# Antibody Fv variants against a DUF2188 domain-containing protein

The target was a DUF2188 domain-containing protein from Actinomycetes: MAQGDIETYWEDGSWKNRREGSERAFGVGYGTKDEAIAAGRAAAQTDKVEHVIKNQDGTISEKNSYGHDPRNVPG

The starting Fv, numbered sequentially along each chain: VH: QVQLVQSGAEVKKPGASVKVSCKASGYTKTNKFAEWVRQAPRQGLEWMGEINTKNGRTRLNQKFKDRVTMTRDTSTSTVYMELSSLRSEDTAVYYCARGRGGDALIYWGQGTLVTVSS VL: DIVMTQTPLSLSVTPGQPASISCRSSQSLSDGSSIYRLYWYLHKPGQPPQLLIYEASNRYSGVPDRFSGSGSGTDFTLKISRVEAEDVGVYYCMQTLEYPFTFGGGTKVEIK

Here is the predicted structure of the unmutated complex.
Amino acid sequence: MAQGDIETYWEDGSWKNRREGSERAFGVGYGTKDEAIAAGRAAAQTDKVEHVIKNQDGTISEKNSYGHDPRNVPG
Amino acid sequence: QVQLVQSGAEVKKPGASVKVSCKASGYTKTNKFAEWVRQAPRQGLEWMGEINTKNGRTRLNQKFKDRVTMTRDTSTSTVYMELSSLRSEDTAVYYCARGRGGDALIYWGQGTLVTVSS
Amino acid sequence: DIVMTQTPLSLSVTPGQPASISCRSSQSLSDGSSIYRLYWYLHKPGQPPQLLIYEASNRYSGVPDRFSGSGSGTDFTLKISRVEAEDVGVYYCMQTLEYPFTFGGGTKVEIK
């Protein structure tokens, strides 16, 4: 299945959330970084994936892990 | 305040083409995709396709793909939908719609009535 | 294409009474997670459609709290706890999981 991680990022005047690697953001956009982070965190927590938060310039600001899935461990 | 303002109503004969415009007024580029949705009389909503306004790439409903063209003019913040080889069943109100950064369609144009009659 | 089936086709409701609208998709609307690409719109006479609910259960800003969305997988419900006169119109569910995006057939809500 797809990567599943959530990315919070800035694009074209709004803060957005998407699945890592996806071109389309889901849901709605946000006027503030904090609002987008809150929504992205909720999704990442529910899905037990990483939440990558980027600065306006695209560099990574934070990276939070909410999942531990031993099915990804070899053997 | 974001507004999507569409071109006015059109009356066309079968076989002709129509080009509907949709200009973002007060828009700050919060979503790069624009969608076109139509509604024929006494029918439901029907998605026609979308355009990525940054690079011009389109995704078209295959029902219309040979007859619909979508373009944009970034300098005027305007997107266009052109439907060719018009038939009477193309009589409908055509809407443009855009999100605010996601795929929820938040901003809608006022609609453009296109009437196709002999 | 993902087929979206709404029931009922119409509702005639006494003011102040609840209404419930079902939307069923031909395949799961999950994108591989708990996020469902399912949206509810209201199309009032003489107005363009307006967003009510995004991602199955989130009320859009400014939408009265009498509107709620629920569901998962292939089965989704829009509820209006107390129908008011301004709620008249046709309600549509829409999926954005796969192209082409598709709408349900609509549910007309009228006041009795």

All structures and binding changes were computed predictions, not measurements.

## 1. Light Ser34Gly

The light Ser34Gly candidate was predicted to lose affinity relative to the start, which remained the current lead. In CDR-L1, the serine had rested against target Thr46 and hydrogen-bonded to target Asp47 through both backbone and side chain. Glycine may have loosened this hold on the target helix, but the complex could not be modelled reliably.

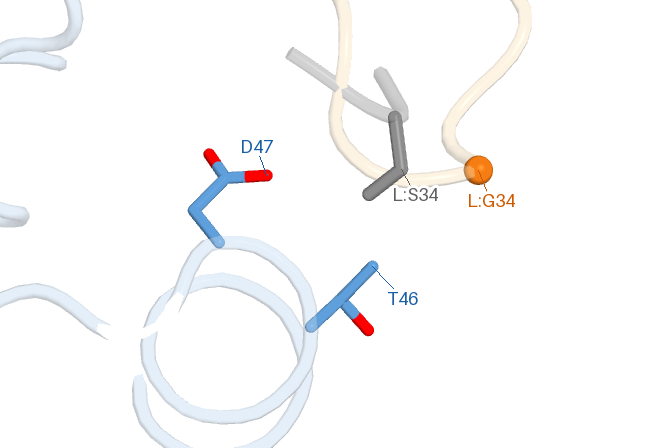
Light Ser34Gly near target Thr46 and Asp47, with the old side chain gray, the new one orange and target residues blue. The close-ups each come from a single predicted structure, whose polar contacts are dashed; the discussion ignores those that don't recur across predictions.

## 2. Light Asp31Ser

With light Asp31Ser, the modelled complex was about as stable as before, and the mutation was not kept. The CDR-L1 aspartate had formed a salt bridge with target Arg19, whereas serine made no lasting contact. That charge pair apparently contributed little.

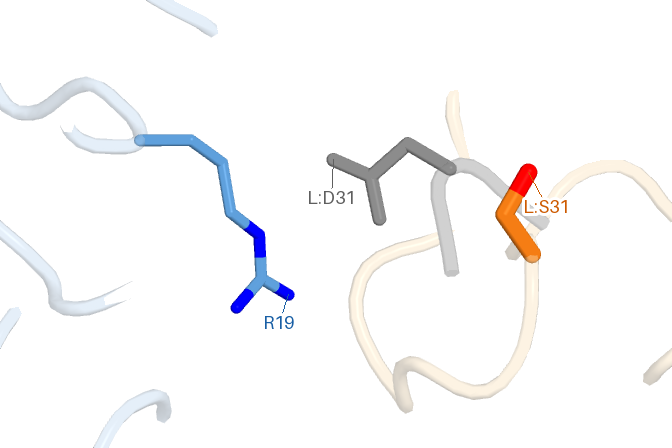
Light Asp31Ser beside target Arg19.

## 3. Heavy Ala104Arg / light Ser34Arg

Owing to heavy Ala104Arg / light Ser34Arg, the predicted complex weakened greatly, and the pair was dropped. Heavy Ala104 in CDR-H3 had shared a backbone hydrogen bond with target Gly27, while light Ser34 held target Asp47. Arginine may have been too bulky for either close approach, though no dependable structure emerged.

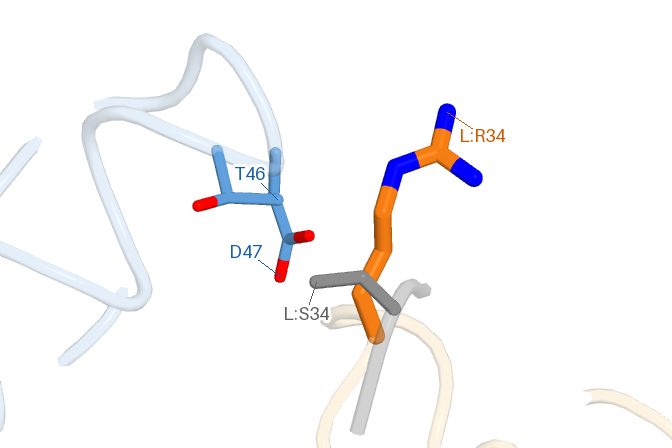
Light Ser34Arg laid onto the earlier pose, near target Thr46 and Asp47.

## 4. Light Gly32Glu

For light Gly32Glu, computed binding was steady, and the current lead stood. The CDR-L1 glycine had no persistent contact, and glutamate only grazed target Gln3 and Arg19, forming no salt bridge despite the nearby positive charge.

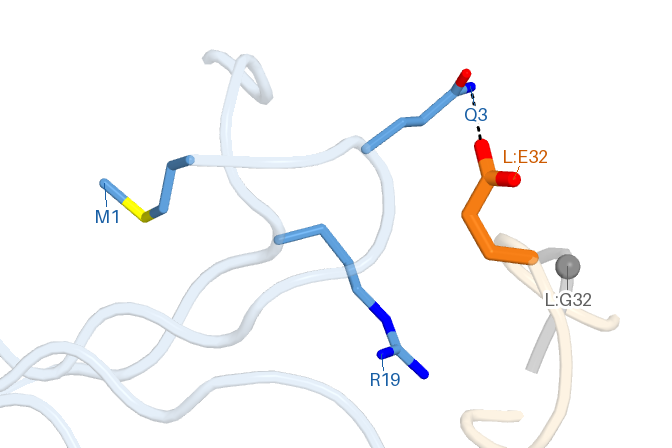
Light Gly32Glu with target Met1, Gln3 and Arg19.

## 5. Heavy Gly102Pro / light Asp31Gly

Heavy Gly102Pro / light Asp31Gly reduced predicted binding and was set aside. Heavy Gly102 in CDR-H3 had skimmed the target loop from Ala25 to Gly29. Losing the light Asp31 bridge to target Arg19 had already been tolerated, so altered backbone flexibility at either site was a plausible cause. The candidate's placement was too uncertain to check.

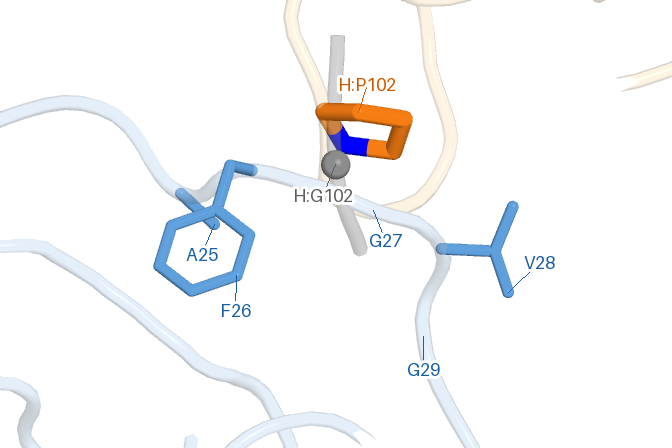
Heavy Gly102Pro along target Ala25 to Gly29.

## 6. Heavy Asn52Tyr / heavy Gly102Leu / light Ile35Trp

The heavy Asn52Tyr / heavy Gly102Leu / light Ile35Trp candidate was expected to lose much of its affinity and was discarded. Heavy Asn52 in CDR-H2 had hydrogen-bonded to target Glu23, and light Ile35 in CDR-L1 had nestled against target Phe26 and Ala43. All three replacements added bulk, suggesting crowding, but no trustworthy pose showed where.

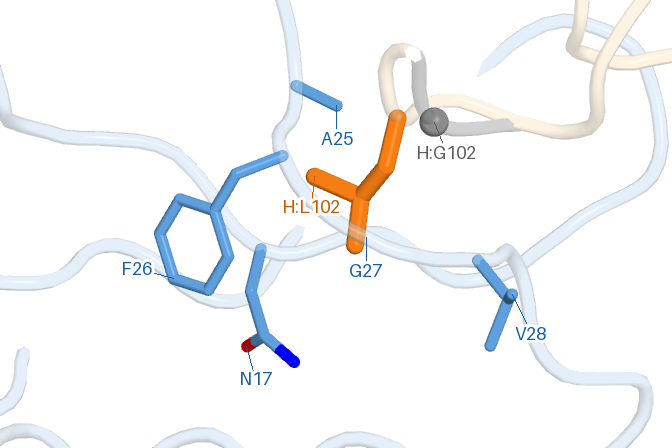
Heavy Gly102Leu laid onto the earlier pose, near target Asn17 and Ala25 to Val28.

## 7. Heavy Thr28Ser/Lys32Tyr

With heavy Thr28Ser/Lys32Tyr, predicted stability was about unchanged, and neither CDR-H1 mutation was kept. Heavy residue 28 stayed at the fringe, near target Asp12. Heavy Tyr32 leaned on that aspartate, perhaps offsetting the loss of lysine's salt bridge to target Glu11.

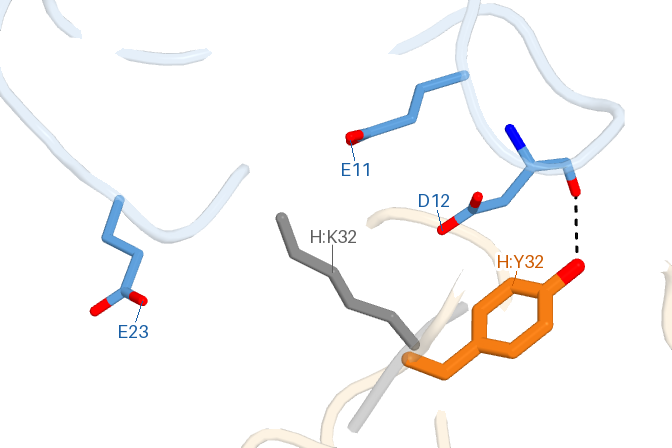
Heavy Lys32Tyr with target Glu11, Asp12 and Glu23.

## 8. Light Asp31Asn

After light Asp31Asn, the modelled complex held about as well as before, and the current lead stayed. The neutral amide gave up the salt bridge to target Arg19 without replacing it, again suggesting that this charge was dispensable.

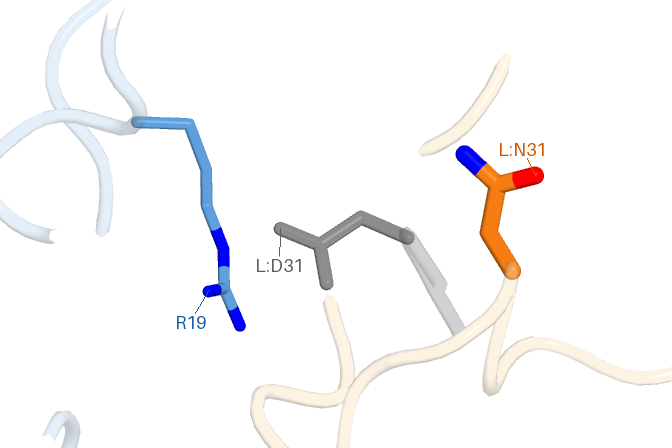
Light Asp31Asn beside target Arg19.

## 9. Heavy Lys32Arg / light Ile35Met

For heavy Lys32Arg / light Ile35Met, predicted binding was level, and the pair was not adopted. Arginine bridged to target Asp12 as well as Glu11, but heavy Lys54 lost its own bridge to Asp12, so charge pairing seemed merely redistributed. Methionine retained isoleucine's contact with target Phe26 but not Ala43.

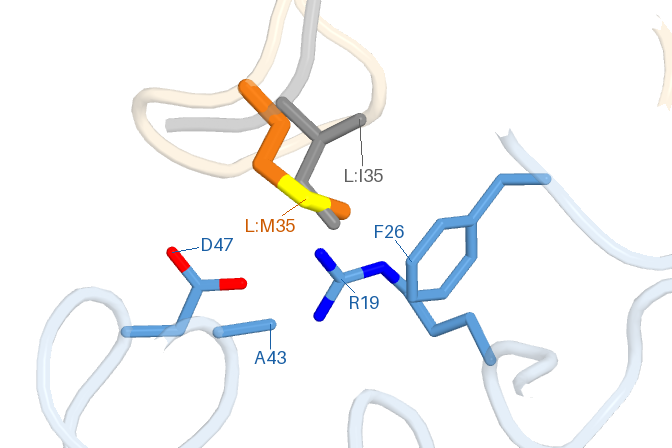
Light Ile35Met among target Arg19, Phe26, Ala43 and Asp47.

## 10. Heavy Lys54His

Heavy Lys54His improved predicted binding, and this candidate became the current lead. In CDR-H2, lysine's packing and salt bridge with target Asp12 gave way to a histidine hydrogen bond. Elsewhere, light Ser33 gained a backbone hydrogen bond to target Asp47, while heavy Thr30 lost one with target Asp12. The shorter, less flexible side chain may have suited this target loop better.

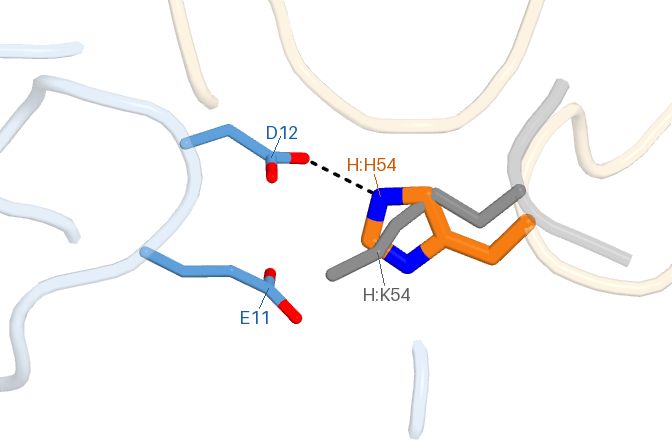
Heavy Lys54His beside target Glu11 and Asp12.

## 11. Heavy Tyr27Thr/Lys29Tyr/Gly102Met

The heavy Tyr27Thr/Lys29Tyr/Gly102Met candidate was predicted to roughly match the current lead's affinity and was not carried forward. In CDR-H1, residue 27 stayed unengaged, while Tyr29 extended lysine's contact with target Gly13 to Ser14. Heavy Met102 merely brushed target Ala25. A new salt bridge between heavy Asp103 and target Arg24 may have balanced losses such as the heavy Asn52 bond to target Glu23.

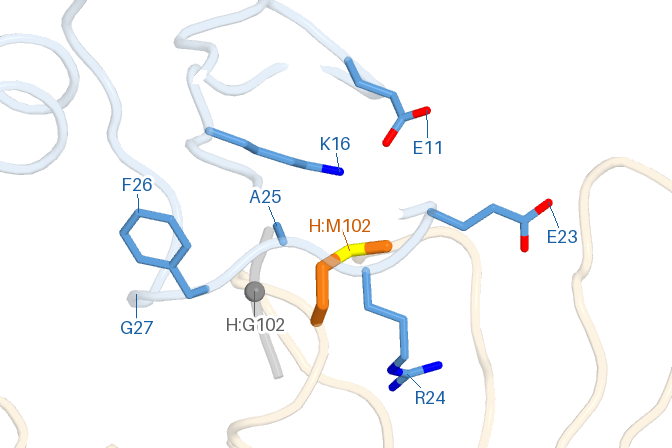
Heavy Gly102Met near target Glu11, Lys16 and Glu23 to Gly27.

## 12. Heavy Lys32Phe / heavy Ile106Val / light Arg37Ala

With heavy Lys32Phe / heavy Ile106Val / light Arg37Ala, the computed complex was less stable, and the set was dropped. Phenylalanine traded the target Glu11 salt bridge for contact with Asp12, much as tyrosine had in candidate 7. Shortening heavy Ile106 in CDR-H3 and light Arg37 in CDR-L1 removed their packing against target Val28 and Phe26, respectively. Poorer coverage of those hydrophobic residues was a plausible cause, though no mutation was isolated.

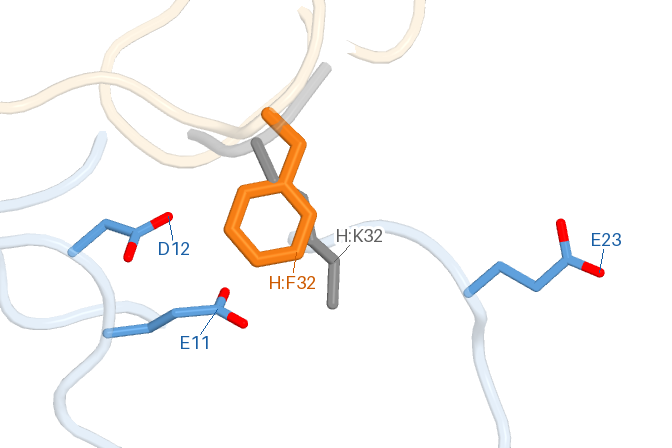
Heavy Lys32Phe with target Glu11, Asp12 and Glu23.

## 13. Heavy Asn31His / light Gly32Tyr / light Ser33Tyr

Owing to heavy Asn31His / light Gly32Tyr / light Ser33Tyr, the predicted complex strengthened, and all three entered the current lead. Where glycine had made only glancing contact, light Tyr32 hydrogen-bonded to the target Gln3 backbone and lay against target Gln3, Gly4, Arg19, Asp47 and Val49. Light Tyr33 exchanged serine's hydrogen bonds to target Thr46 and Asp47 for packing against Asp47. Heavy residue 31 in CDR-H1 remained peripheral. Added aromatic surface may have helped, but the contributions could not be separated.

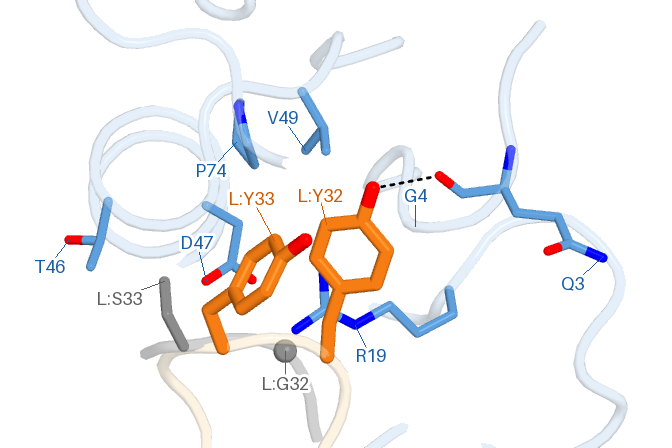
Light Gly32Tyr/Ser33Tyr among target Gln3, Gly4, Arg19, Thr46, Asp47 and Val49.

## 14. Heavy Glu35His

For heavy Glu35His, predicted binding was lower, so the CDR-H1 glutamate stayed. Its salt bridge with target Arg24 dwindled to a faint histidine contact. The pose shifted, and heavy Asp103 paired with target Arg24 while losing backbone bonds to target Ala25 and Gly27. The glutamate's charge therefore appeared to help position the Fv.

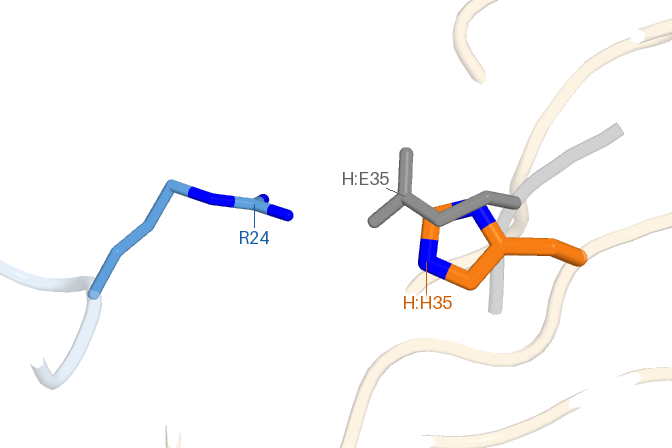
Heavy Glu35His beside target Arg24.

## 15. Heavy Thr30Asn / heavy Asp103Tyr / light Glu55Phe

Heavy Thr30Asn / heavy Asp103Tyr / light Glu55Phe sharply reduced predicted binding and was discarded. Heavy Thr30 had only grazed target Asp12, but heavy Asp103 in CDR-H3 and light Glu55 in CDR-L2 had both hydrogen-bonded to the target Gly27 backbone. Aromatic rings may have disrupted that close polar fit, although the resulting arrangement was unresolved.

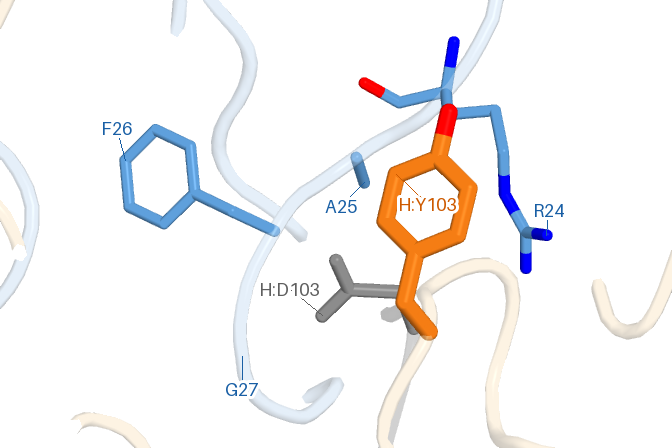
Heavy Asp103Tyr laid onto the earlier pose, beside target Arg24 to Gly27.

## 16. Heavy Asn52His

The heavy Asn52His candidate was predicted to lose a great deal of affinity, leaving the current lead in place. Histidine preserved the hydrogen bond to target Glu23, so the local contact did not explain the drop. The cost may have been indirect, since backbone hydrogen bonds disappeared between heavy Lys32 and target Asp12, and between heavy Asp103 and target Ala25.

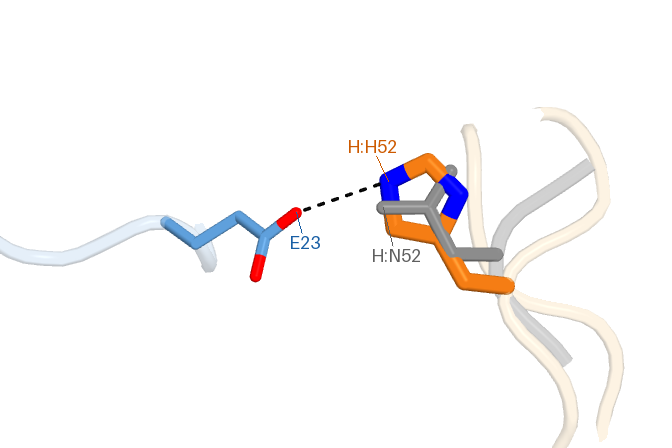
Heavy Asn52His beside target Glu23.

## 17. Heavy Asn52His / light Tyr32Gly

With heavy Asn52His / light Tyr32Gly, the modelled complex was far more stable, and this candidate became the current lead. Heavy His52 now only brushed target Glu23, and light Gly32 gave up the tyrosine's contacts. Meanwhile, light Tyr33 reached target Gly4, heavy Asp103 formed a salt bridge with target Arg24, and heavy Arg100 hydrogen-bonded to the target Val28 backbone.

Only light Tyr32Gly separated this candidate from the previous one, so it accounted for the reversal when heavy His52 was present. Removing one ring perhaps let its neighbor settle better, but the mutation was never tried with heavy Asn52 retained.

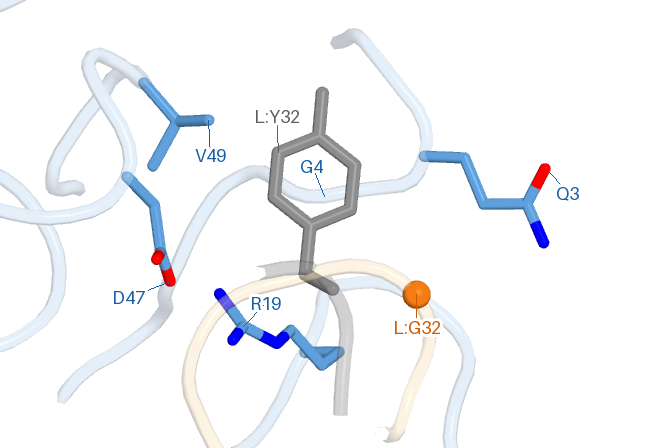
Light Tyr32Gly among target Gln3, Gly4, Arg19, Asp47 and Val49.

## The best design and what the predictions favor

Candidate 17 ranked best overall, with predicted binding far above the start. It carried heavy Asn31His/Asn52His/Lys54His and light Ser33Tyr.

Its sequence: VH: QVQLVQSGAEVKKPGASVKVSCKASGYTKTHKFAEWVRQAPRQGLEWMGEIHTHNGRTRLNQKFKDRVTMTRDTSTSTVYMELSSLRSEDTAVYYCARGRGGDALIYWGQGTLVTVSS VL: DIVMTQTPLSLSVTPGQPASISCRSSQSLSDGYSIYRLYWYLHKPGQPPQLLIYEASNRYSGVPDRFSGSGSGTDFTLKISRVEAEDVGVYYCMQTLEYPFTFGGGTKVEIK

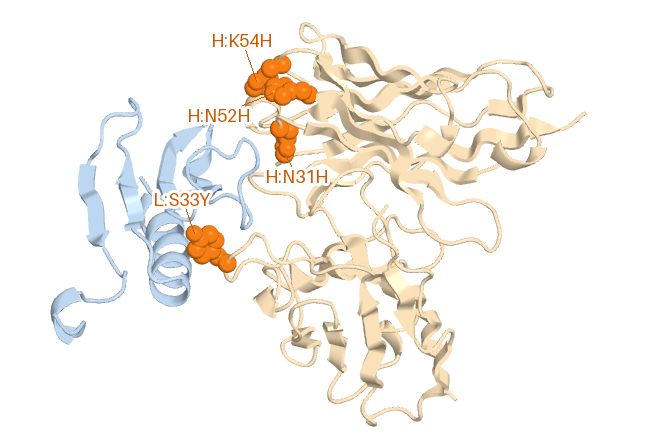
The whole final complex, with the target pale blue, the binder pale orange and side chains that differ from the start as orange spheres.

The predictions favor a binder built around the target loop from Glu23 to Gly29. Target Arg24 calls for acids at heavy 35, 50 and 103, flanked by aromatic heavy Phe33 and light Phe101, while target Glu23 pairs with basic heavy Arg57. Target Phe26 and Val28 suit side chains long enough to cover them: light Ile35, Arg37, Tyr54 and Tyr60, and heavy Ile106. The loop's backbone takes hydrogen bonds from polar partners such as light Glu55 and heavy Arg100.

Around target Asp47, the favored light-chain combination is glycine at 32, tyrosine at 33 and a small hydrogen-bonding serine at 34. Near target Asp12, histidine is preferred to lysine at heavy 54, while the salt bridges from light 31 and heavy 32 appear replaceable.

The predictions disfavor removing the charge at heavy 35 or the serine at light 34. They also disfavor combinations that trim the packing around target Phe26 and Val28 or crowd that loop with bulky residues. Heavy His52 is favored only alongside light Gly32, so those positions are best judged together.